Substitutions in a minibinder against a UvrD-like helicase domain

The target is a bacterial UvrD-like helicase C-terminal domain-containing protein.

Target sequence: MRLFPDEAAETAGVAEWLRARRDEGMAEHELAVLVRGQQQLGRARAAMKAAGIEVRAITMHDAKGLEFRAVAVMALDDDVLPDPERLAGVGDVADIAALQDTERHPLYVAATRARDRLMLTGVAPGSEFLEDIH

Starting binder, the first template: QYRPYDVDAGPIRALRDKARAVLRASGGDPDDEEAVYEVFRKLMRRSKNRNYPEQSRRLLLALA

Predicted structure:
């Protein structure tokens, strides 16, 4: 896997991907763009706007129970996933590692919202969880 | 040139659906995403790369 060099490139790449889904016949309501948290929603909205598609920008948590034909998961950066705010106040190294590993679950939730197509993106450097995706 | 990770969601979806069925058969709630995820992880470890396209396999490993 190769990550985008900056947010503008990520926005354009996701917009192109979303437009391709529309060209394949998927309706706007069958598409979603998911991010880890509220701080990344702006990036999802920018991609939807660039694609000319009704904005369906939601967090991984808010996507629970929902289902789409195609999902783009954006902003999988090294400072976004695992969420560094989850580590606040934790002092024990073993507890930190265990807490960070639980952040695979939000990624699982996001990835399993898609029935047909899934895209994972971010801005370099990417999340450690994506190290095996090459 | 940067290329995002872009995959057919079918294999991941199928494994998640199997995890839900396994959980339901054992008396669990298939809408309990945490419980489903734990079954998904167990199933992924048992399957060990046998029947997945390479891209799907790498993503499954990242999720588990």

Nothing here is measured in a laboratory: the structures are computed, and each effect is judged from the predicted interface.

1. Binder proline 4, in the N-terminal loop, goes to phenylalanine, and aspartate 6, in the strand, to glutamine. Pro4 packs on target Phe4 and Met119, while Asp6 hydrogen-bonds to target Trp17 and forms a salt bridge with Arg117. The pair is predicted to be harmless, and the template stays. The new phenylalanine rests on Trp17 and Met119, and Gln6 keeps the hydrogen bond without the salt bridge, which may therefore be dispensable.

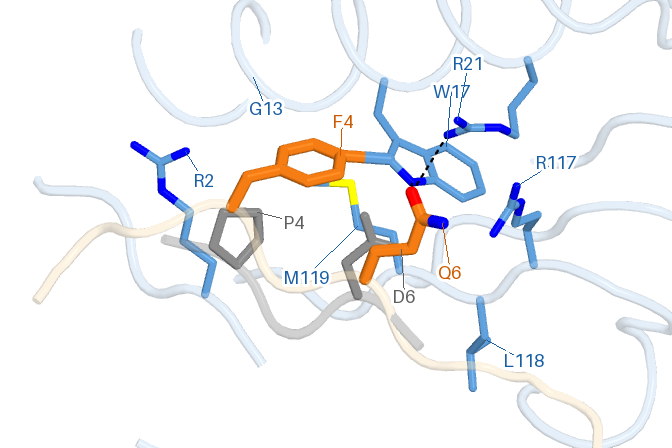
Proline 4 to phenylalanine and aspartate 6 to glutamine near target Trp17, Arg117 and Met119, with old side chains gray, new ones orange and target residues blue. Each close-up shows one of several predicted models, with close polar atoms joined by dashes; some don't hold up in repeat predictions, and the text doesn't count them.

2. Tyrosine 2 goes to serine and arginine 58 to glutamine. Tyr2, in the loop, lies along target residues Arg2 to Pro5; Arg58, in helix 3, touches target Ile133 and His134. Predicted binding is unchanged, so neither is kept. Ser2 has no lasting target contact and Gln58 retains only Ile133, suggesting that the lost contacts contribute little.

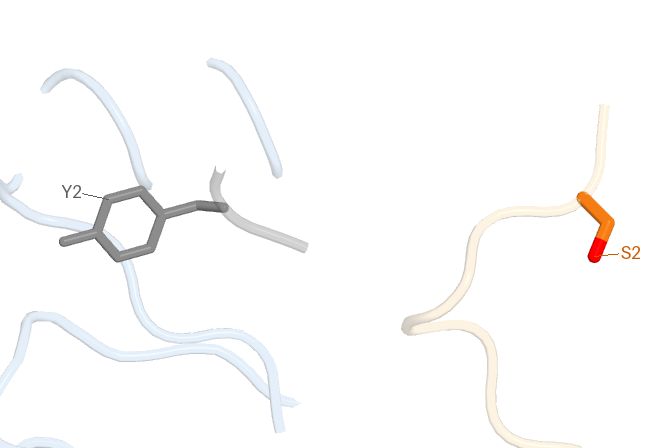
Tyrosine 2 to serine, with the old binder overlaid on the new pose and no target residue near enough to draw.

3. This step changes alanine 9, in helix 1, to tyrosine and leucine 63, in helix 3, to alanine. Ala9 fits against target Ala114, Asp116 and Arg117, with a backbone hydrogen bond to Asp116. Leu63 packs on target Leu107 and Ala111. The calculation disfavors the pair, which is dropped. Tyr9 contacts Leu118 instead and loses the backbone bond, while Ala63 touches only Tyr108. Crowding at 9, lost hydrophobic packing at 63, or both could be responsible.

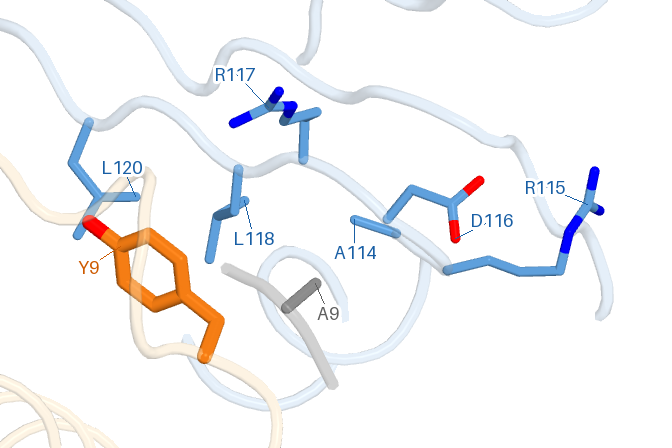
Alanine 9 to tyrosine beside target Ala114, Asp116, Arg117 and Leu118.

4. Tyrosine 5 goes to leucine. This strand residue packs on target Met1, Leu120 and Ile133 and pairs its backbone with Leu120. The substitution is predicted to be helpful and enters the template. Leu5 has the same partners, so the contacts alone do not explain the gain; a compact aliphatic side chain may fit this nonpolar patch better than a ring bearing a hydroxyl.

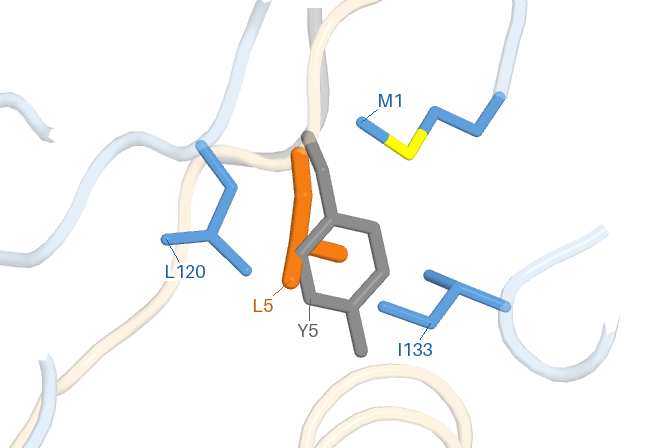
Tyrosine 5 to leucine among target Met1, Leu120 and Ile133.

5. Tyrosine 2 becomes asparagine and phenylalanine 40 becomes valine. Tyr2 touches target Arg2, Phe4 and Pro5, and Phe40, in helix 2, packs on target Tyr108. Predicted binding is sharply reduced, and the template stands. Asn2 keeps only Arg2, while Val40 still reaches Tyr108. Since step 2 tolerates losing Tyr2, the missing ring at 40 is the likelier cause, though it is not isolated.

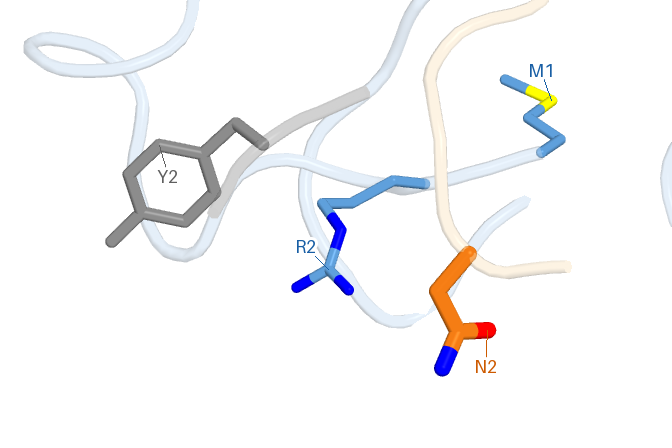
Tyrosine 2 to asparagine near target Met1 and Arg2, with the old binder overlaid on the new pose.

6. Leucine 63, now resting on Leu107, Tyr108 and Ala111 of a target helix, goes to isoleucine. The calculation is indifferent, and leucine stays. Ile63 holds Leu107 and Tyr108 but not Ala111; a branched hydrophobic side chain of equal size apparently serves about as well.

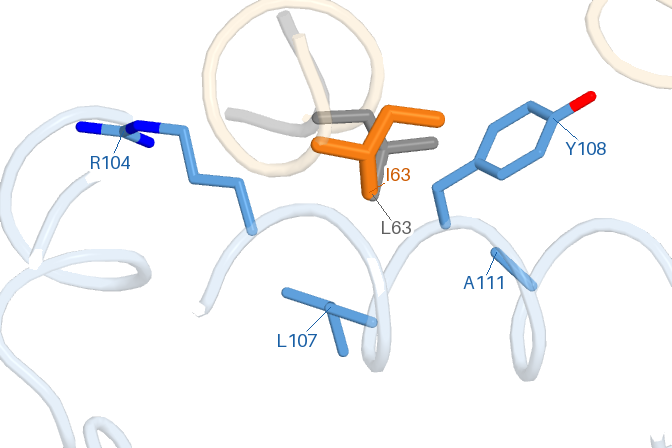
Leucine 63 to isoleucine facing target Leu107, Tyr108 and Ala111.

7. Arginine 3 goes to histidine and isoleucine 12 to leucine. Arg3, in the loop, makes a backbone hydrogen bond with target Arg2, and Ile12, in helix 1, only grazes target Thr112 and Leu118. The pair is favored by the calculation, and both join the template. His3 keeps the backbone bond, Leu12 settles onto Ala111 and Thr112, and binder Leu59 gains contact with target Leu118. Closer hydrophobic packing is a plausible reason, but removing a positive charge near target Arg2 could also help.

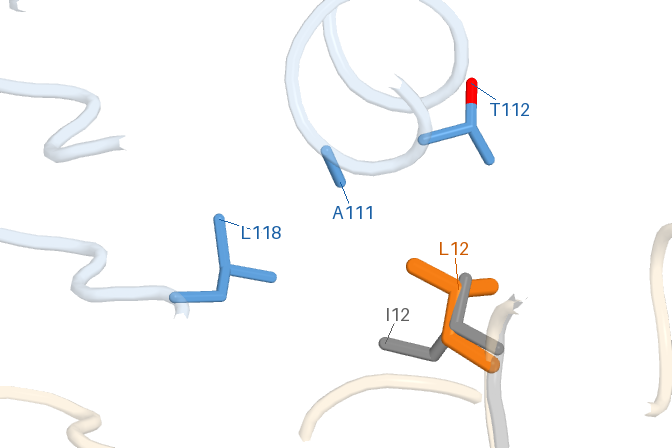
Isoleucine 12 to leucine near target Ala111, Thr112 and Leu118.

8. Leucine 63, in contact with target Leu107, Tyr108 and Ala111, goes to methionine. This is predicted to be harmful and is discarded. Met63 touches the same residues, leaving the loss unexplained by contacts. Its flexible, unbranched chain may fill the site less snugly than leucine or isoleucine.

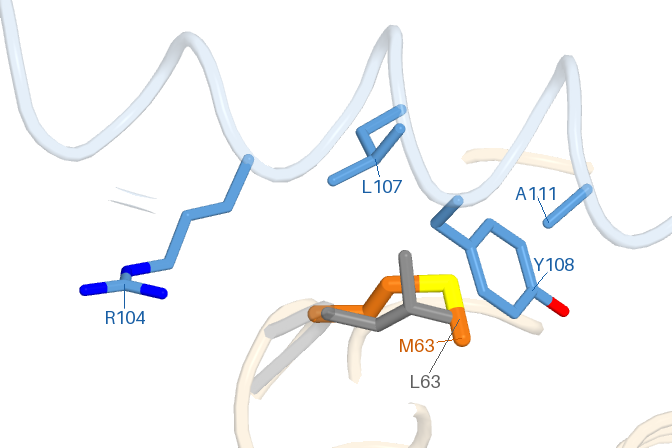
Leucine 63 to methionine against target Leu107, Tyr108 and Ala111.

9. The substitutions are histidine 3 to glutamine and phenylalanine 40 to isoleucine. His3 bonds through its backbone to target Arg2, and Phe40 lies on target Tyr108. The calculation strongly disfavors them, and neither is carried forward. Gln3 and Ile40 both keep those contacts, although binder Leu59 leaves target Leu120. As in step 5, a large loss accompanies an aliphatic residue at 40, hinting that Tyr108 needs a broad aromatic partner.

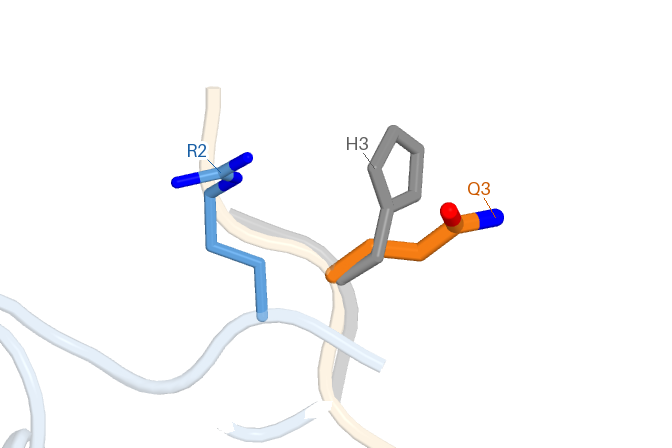
Histidine 3 to glutamine beside target Arg2.

10. In helix 3, arginine 58 goes to leucine and leucine 63 to phenylalanine. Arg58 only brushes target Asp132, while Leu63 sits on target Leu107, Tyr108 and Ala111. Predicted binding is reduced, so the template is retained. Leu58 remains marginal and Phe63 keeps the same partners, but binder Val7 stops packing on target Leu118. The ring may be too bulky here, although a cost from position 58 cannot be excluded.

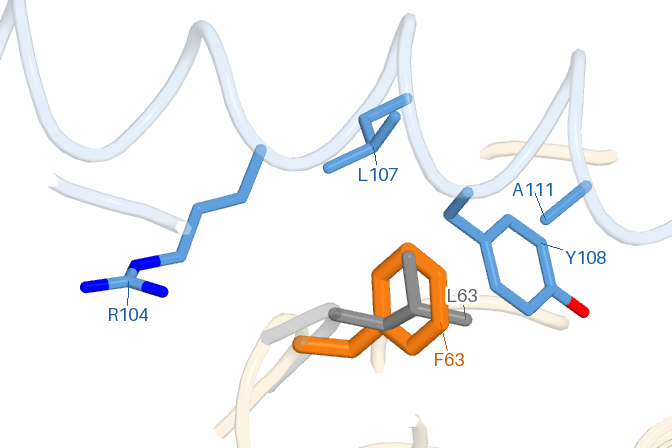
Leucine 63 to phenylalanine against target Leu107, Tyr108 and Ala111.

11. Tyrosine 2 goes to histidine and alanine 62 to isoleucine. Tyr2 packs on target Arg2, Phe4 and Pro5; Ala62, in helix 3, hydrogen-bonds through its backbone to target Arg104. Together they are predicted to be harmless, and they are not adopted. His2 keeps Phe4 and Pro5 and bonds to the backbone of target Leu3. Ile62 keeps its bond and reaches target Leu130. These added contacts seem to bring little net benefit.

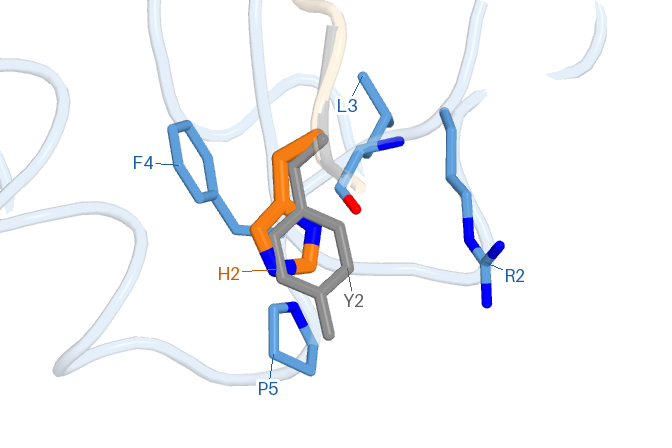
Tyrosine 2 to histidine alongside target Arg2, Leu3, Phe4 and Pro5.

12. Phenylalanine 40, packed on target Tyr108, goes to glycine. The substitution is predicted to be very harmful, and Phe40 remains. Gly40 has no persistent target contact. Binder Arg41 also loses its salt bridge to target Asp101, and binder Leu59 and Leu63 lose target Leu120 and Ala111, respectively. This step isolates position 40 and, with steps 5 and 9, suggests that the ring both covers Tyr108 and supports the surrounding interface. Glycine may also destabilize the helix.

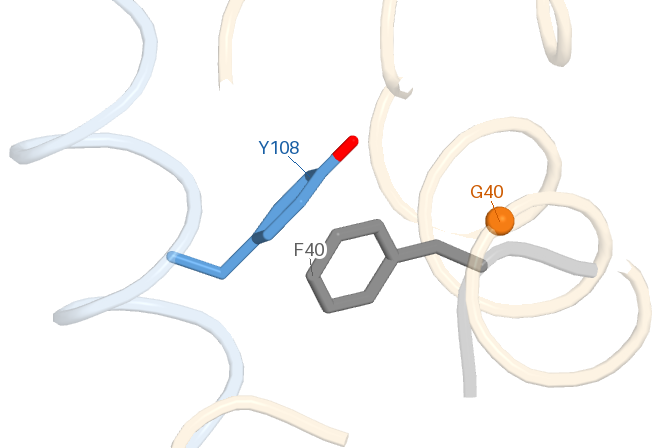
Phenylalanine 40 to glycine opposite target Tyr108.

13. Arginine 16 becomes aspartate and alanine 62 becomes isoleucine. Arg16, in helix 1, packs on target Thr112 close to the like charge of target Arg113, and Ala62 has its backbone bond to target Arg104. Predicted binding is improved, and both pass into the template. Asp16 hydrogen-bonds to Tyr108 and packs on it and Thr112, while Ile62 again adds Leu130. The pair containing Ile62 in step 11 brings no gain, so the new hydrogen bond and relief of repulsion at 16 are the likelier explanation, though Asp16 is not tested alone. Binder Arg20 now lies near target Arg113, so some repulsion may remain.

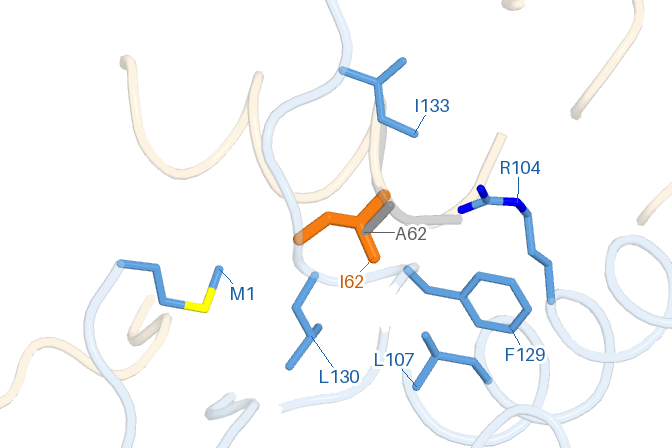
Alanine 62 to isoleucine near target Arg104, Leu107, Leu130 and Ile133.

14. Leucine 61, a helix 3 residue that scarcely reaches target Arg104, goes to glutamate. The calculation shows no real preference, and leucine is kept. Glu61 rests against target Ile133 and forms no salt bridge, consistent with a permissive position at the interface edge.

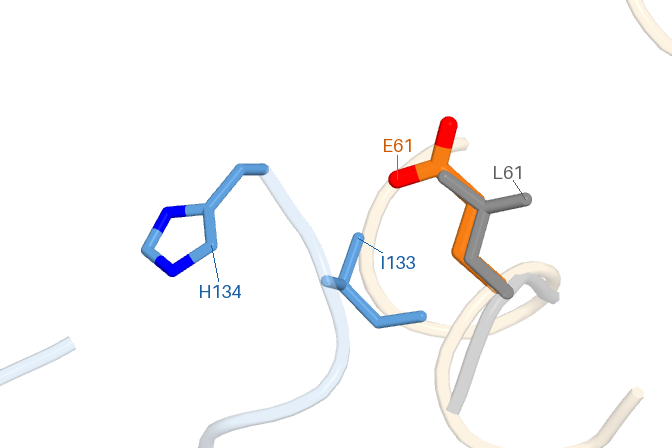
Leucine 61 to glutamate near target Ile133 and His134.

15. Glutamine 1, at the binder's N terminus and only lightly touching target Arg2, goes to glycine. Predicted binding is unchanged, as is the template. Gly1 makes the same faint contact, so the side chain probably adds little.

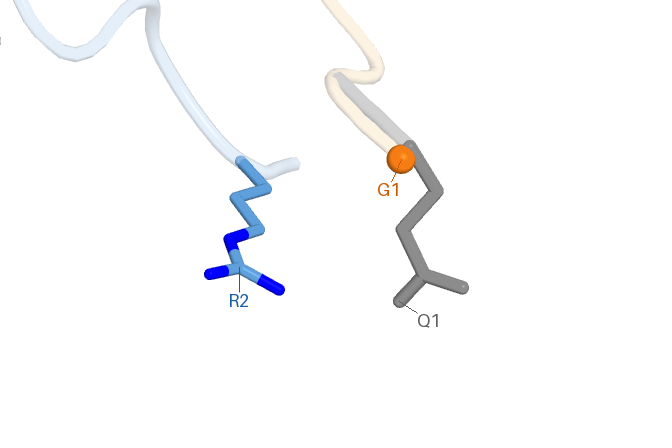
Glutamine 1 to glycine beside target Arg2.

16. Glutamine 1 goes to glycine and proline 4 to valine. Gln1 grazes target Arg2, and Pro4 packs on target Phe4, Met119 and Thr121. The pair is disfavored by the calculation and set aside. Gly1 drifts out of contact, and Val4 trades Phe4 and Met119 for Leu3 while keeping Thr121. Gly1 alone is harmless in step 15, which implicates valine. Its branching next to the backbone may seat the loop less well than proline or the phenylalanine of step 1.

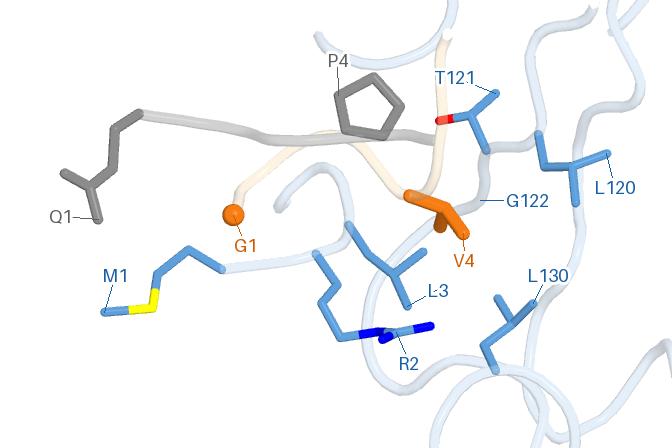
Proline 4 to valine and glutamine 1 to glycine near target Met1, Arg2, Leu3 and Thr121.

17. Valine 7 goes to tyrosine. In the strand, Val7 packs on target Leu118 and hydrogen-bonds through its backbone to both Leu118 and Arg117. The substitution is predicted to be harmful, so valine stays. Tyr7 keeps Leu118 and adds Leu120 but loses the Arg117 bond, and binder His3 loses its backbone bond to target Arg2. The larger ring probably displaces the strand and the loop before it.

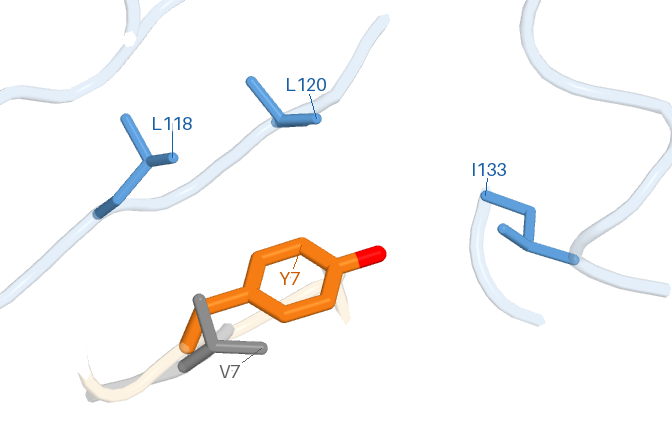
Valine 7 to tyrosine near target Leu118, Leu120 and Ile133.

18. Glutamine 1 goes to glycine and serine 47 to valine. Gln1 just reaches target Arg2, and Ser47, in a loop, has no regular target contact. The pair is predicted to be harmless and is not taken up. Gly1 makes a backbone hydrogen bond to Arg2 and Val47 stays clear of the target; both positions appear peripheral.

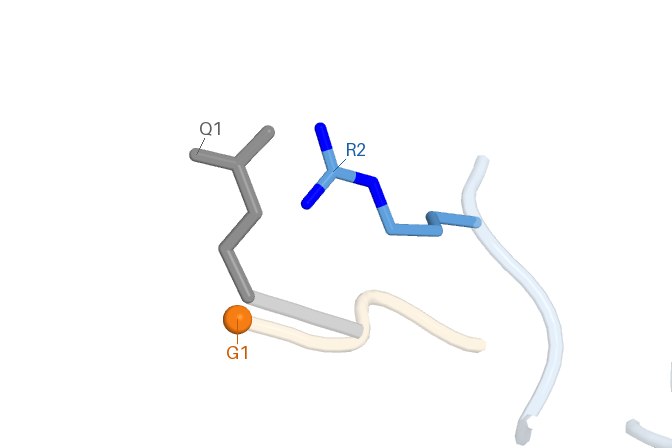
Glutamine 1 to glycine next to target Arg2.

The best design is the template from step 13, carrying arginine 3 to histidine, tyrosine 5 to leucine, isoleucine 12 to leucine, arginine 16 to aspartate and alanine 62 to isoleucine. Its predicted binding is greatly improved over the start, and its interface is modelled with confidence.

Final sequence: QYHPLDVDAGPLRALDDKARAVLRASGGDPDDEEAVYEVFRKLMRRSKNRNYPEQSRRLLLILA

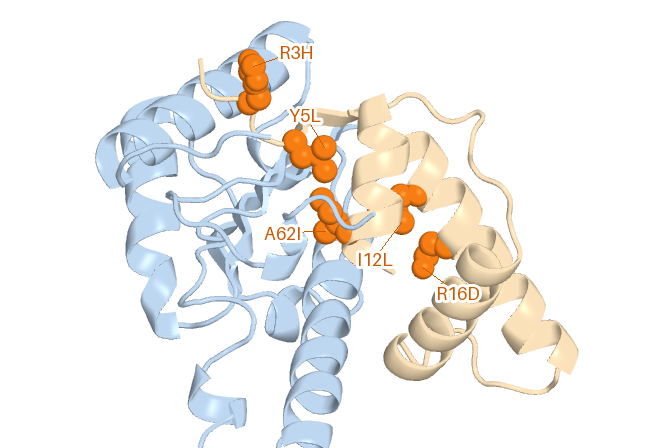
The final complex, with the target pale blue, the binder pale orange and the side chains that differ from the start as orange spheres.

For this target, the predictions favor a binder that pairs a short strand with target Leu118 and Leu120 and covers the helix bearing target Tyr108. Along the strand they favor compact hydrophobic side chains, leucine at binder position 5 and valine at 7, over tyrosine. Against the helix, they favor phenylalanine at 40 and leucine or isoleucine at 63. The best design also has a small alanine at 9, leucine at 12 on target Ala111 and Thr112, and aspartate at 16, bonded to target Tyr108 near the positive Arg113, although these were only varied in pairs. Binder positions 1, 2, 47 and 61 appear tolerant. The predictions argue most strongly against losing the ring at 40, and also against methionine at 63 and probably valine at 4. With less certainty, they disfavor alanine or phenylalanine at 63, a bulky residue at 9 and a positive charge at 16.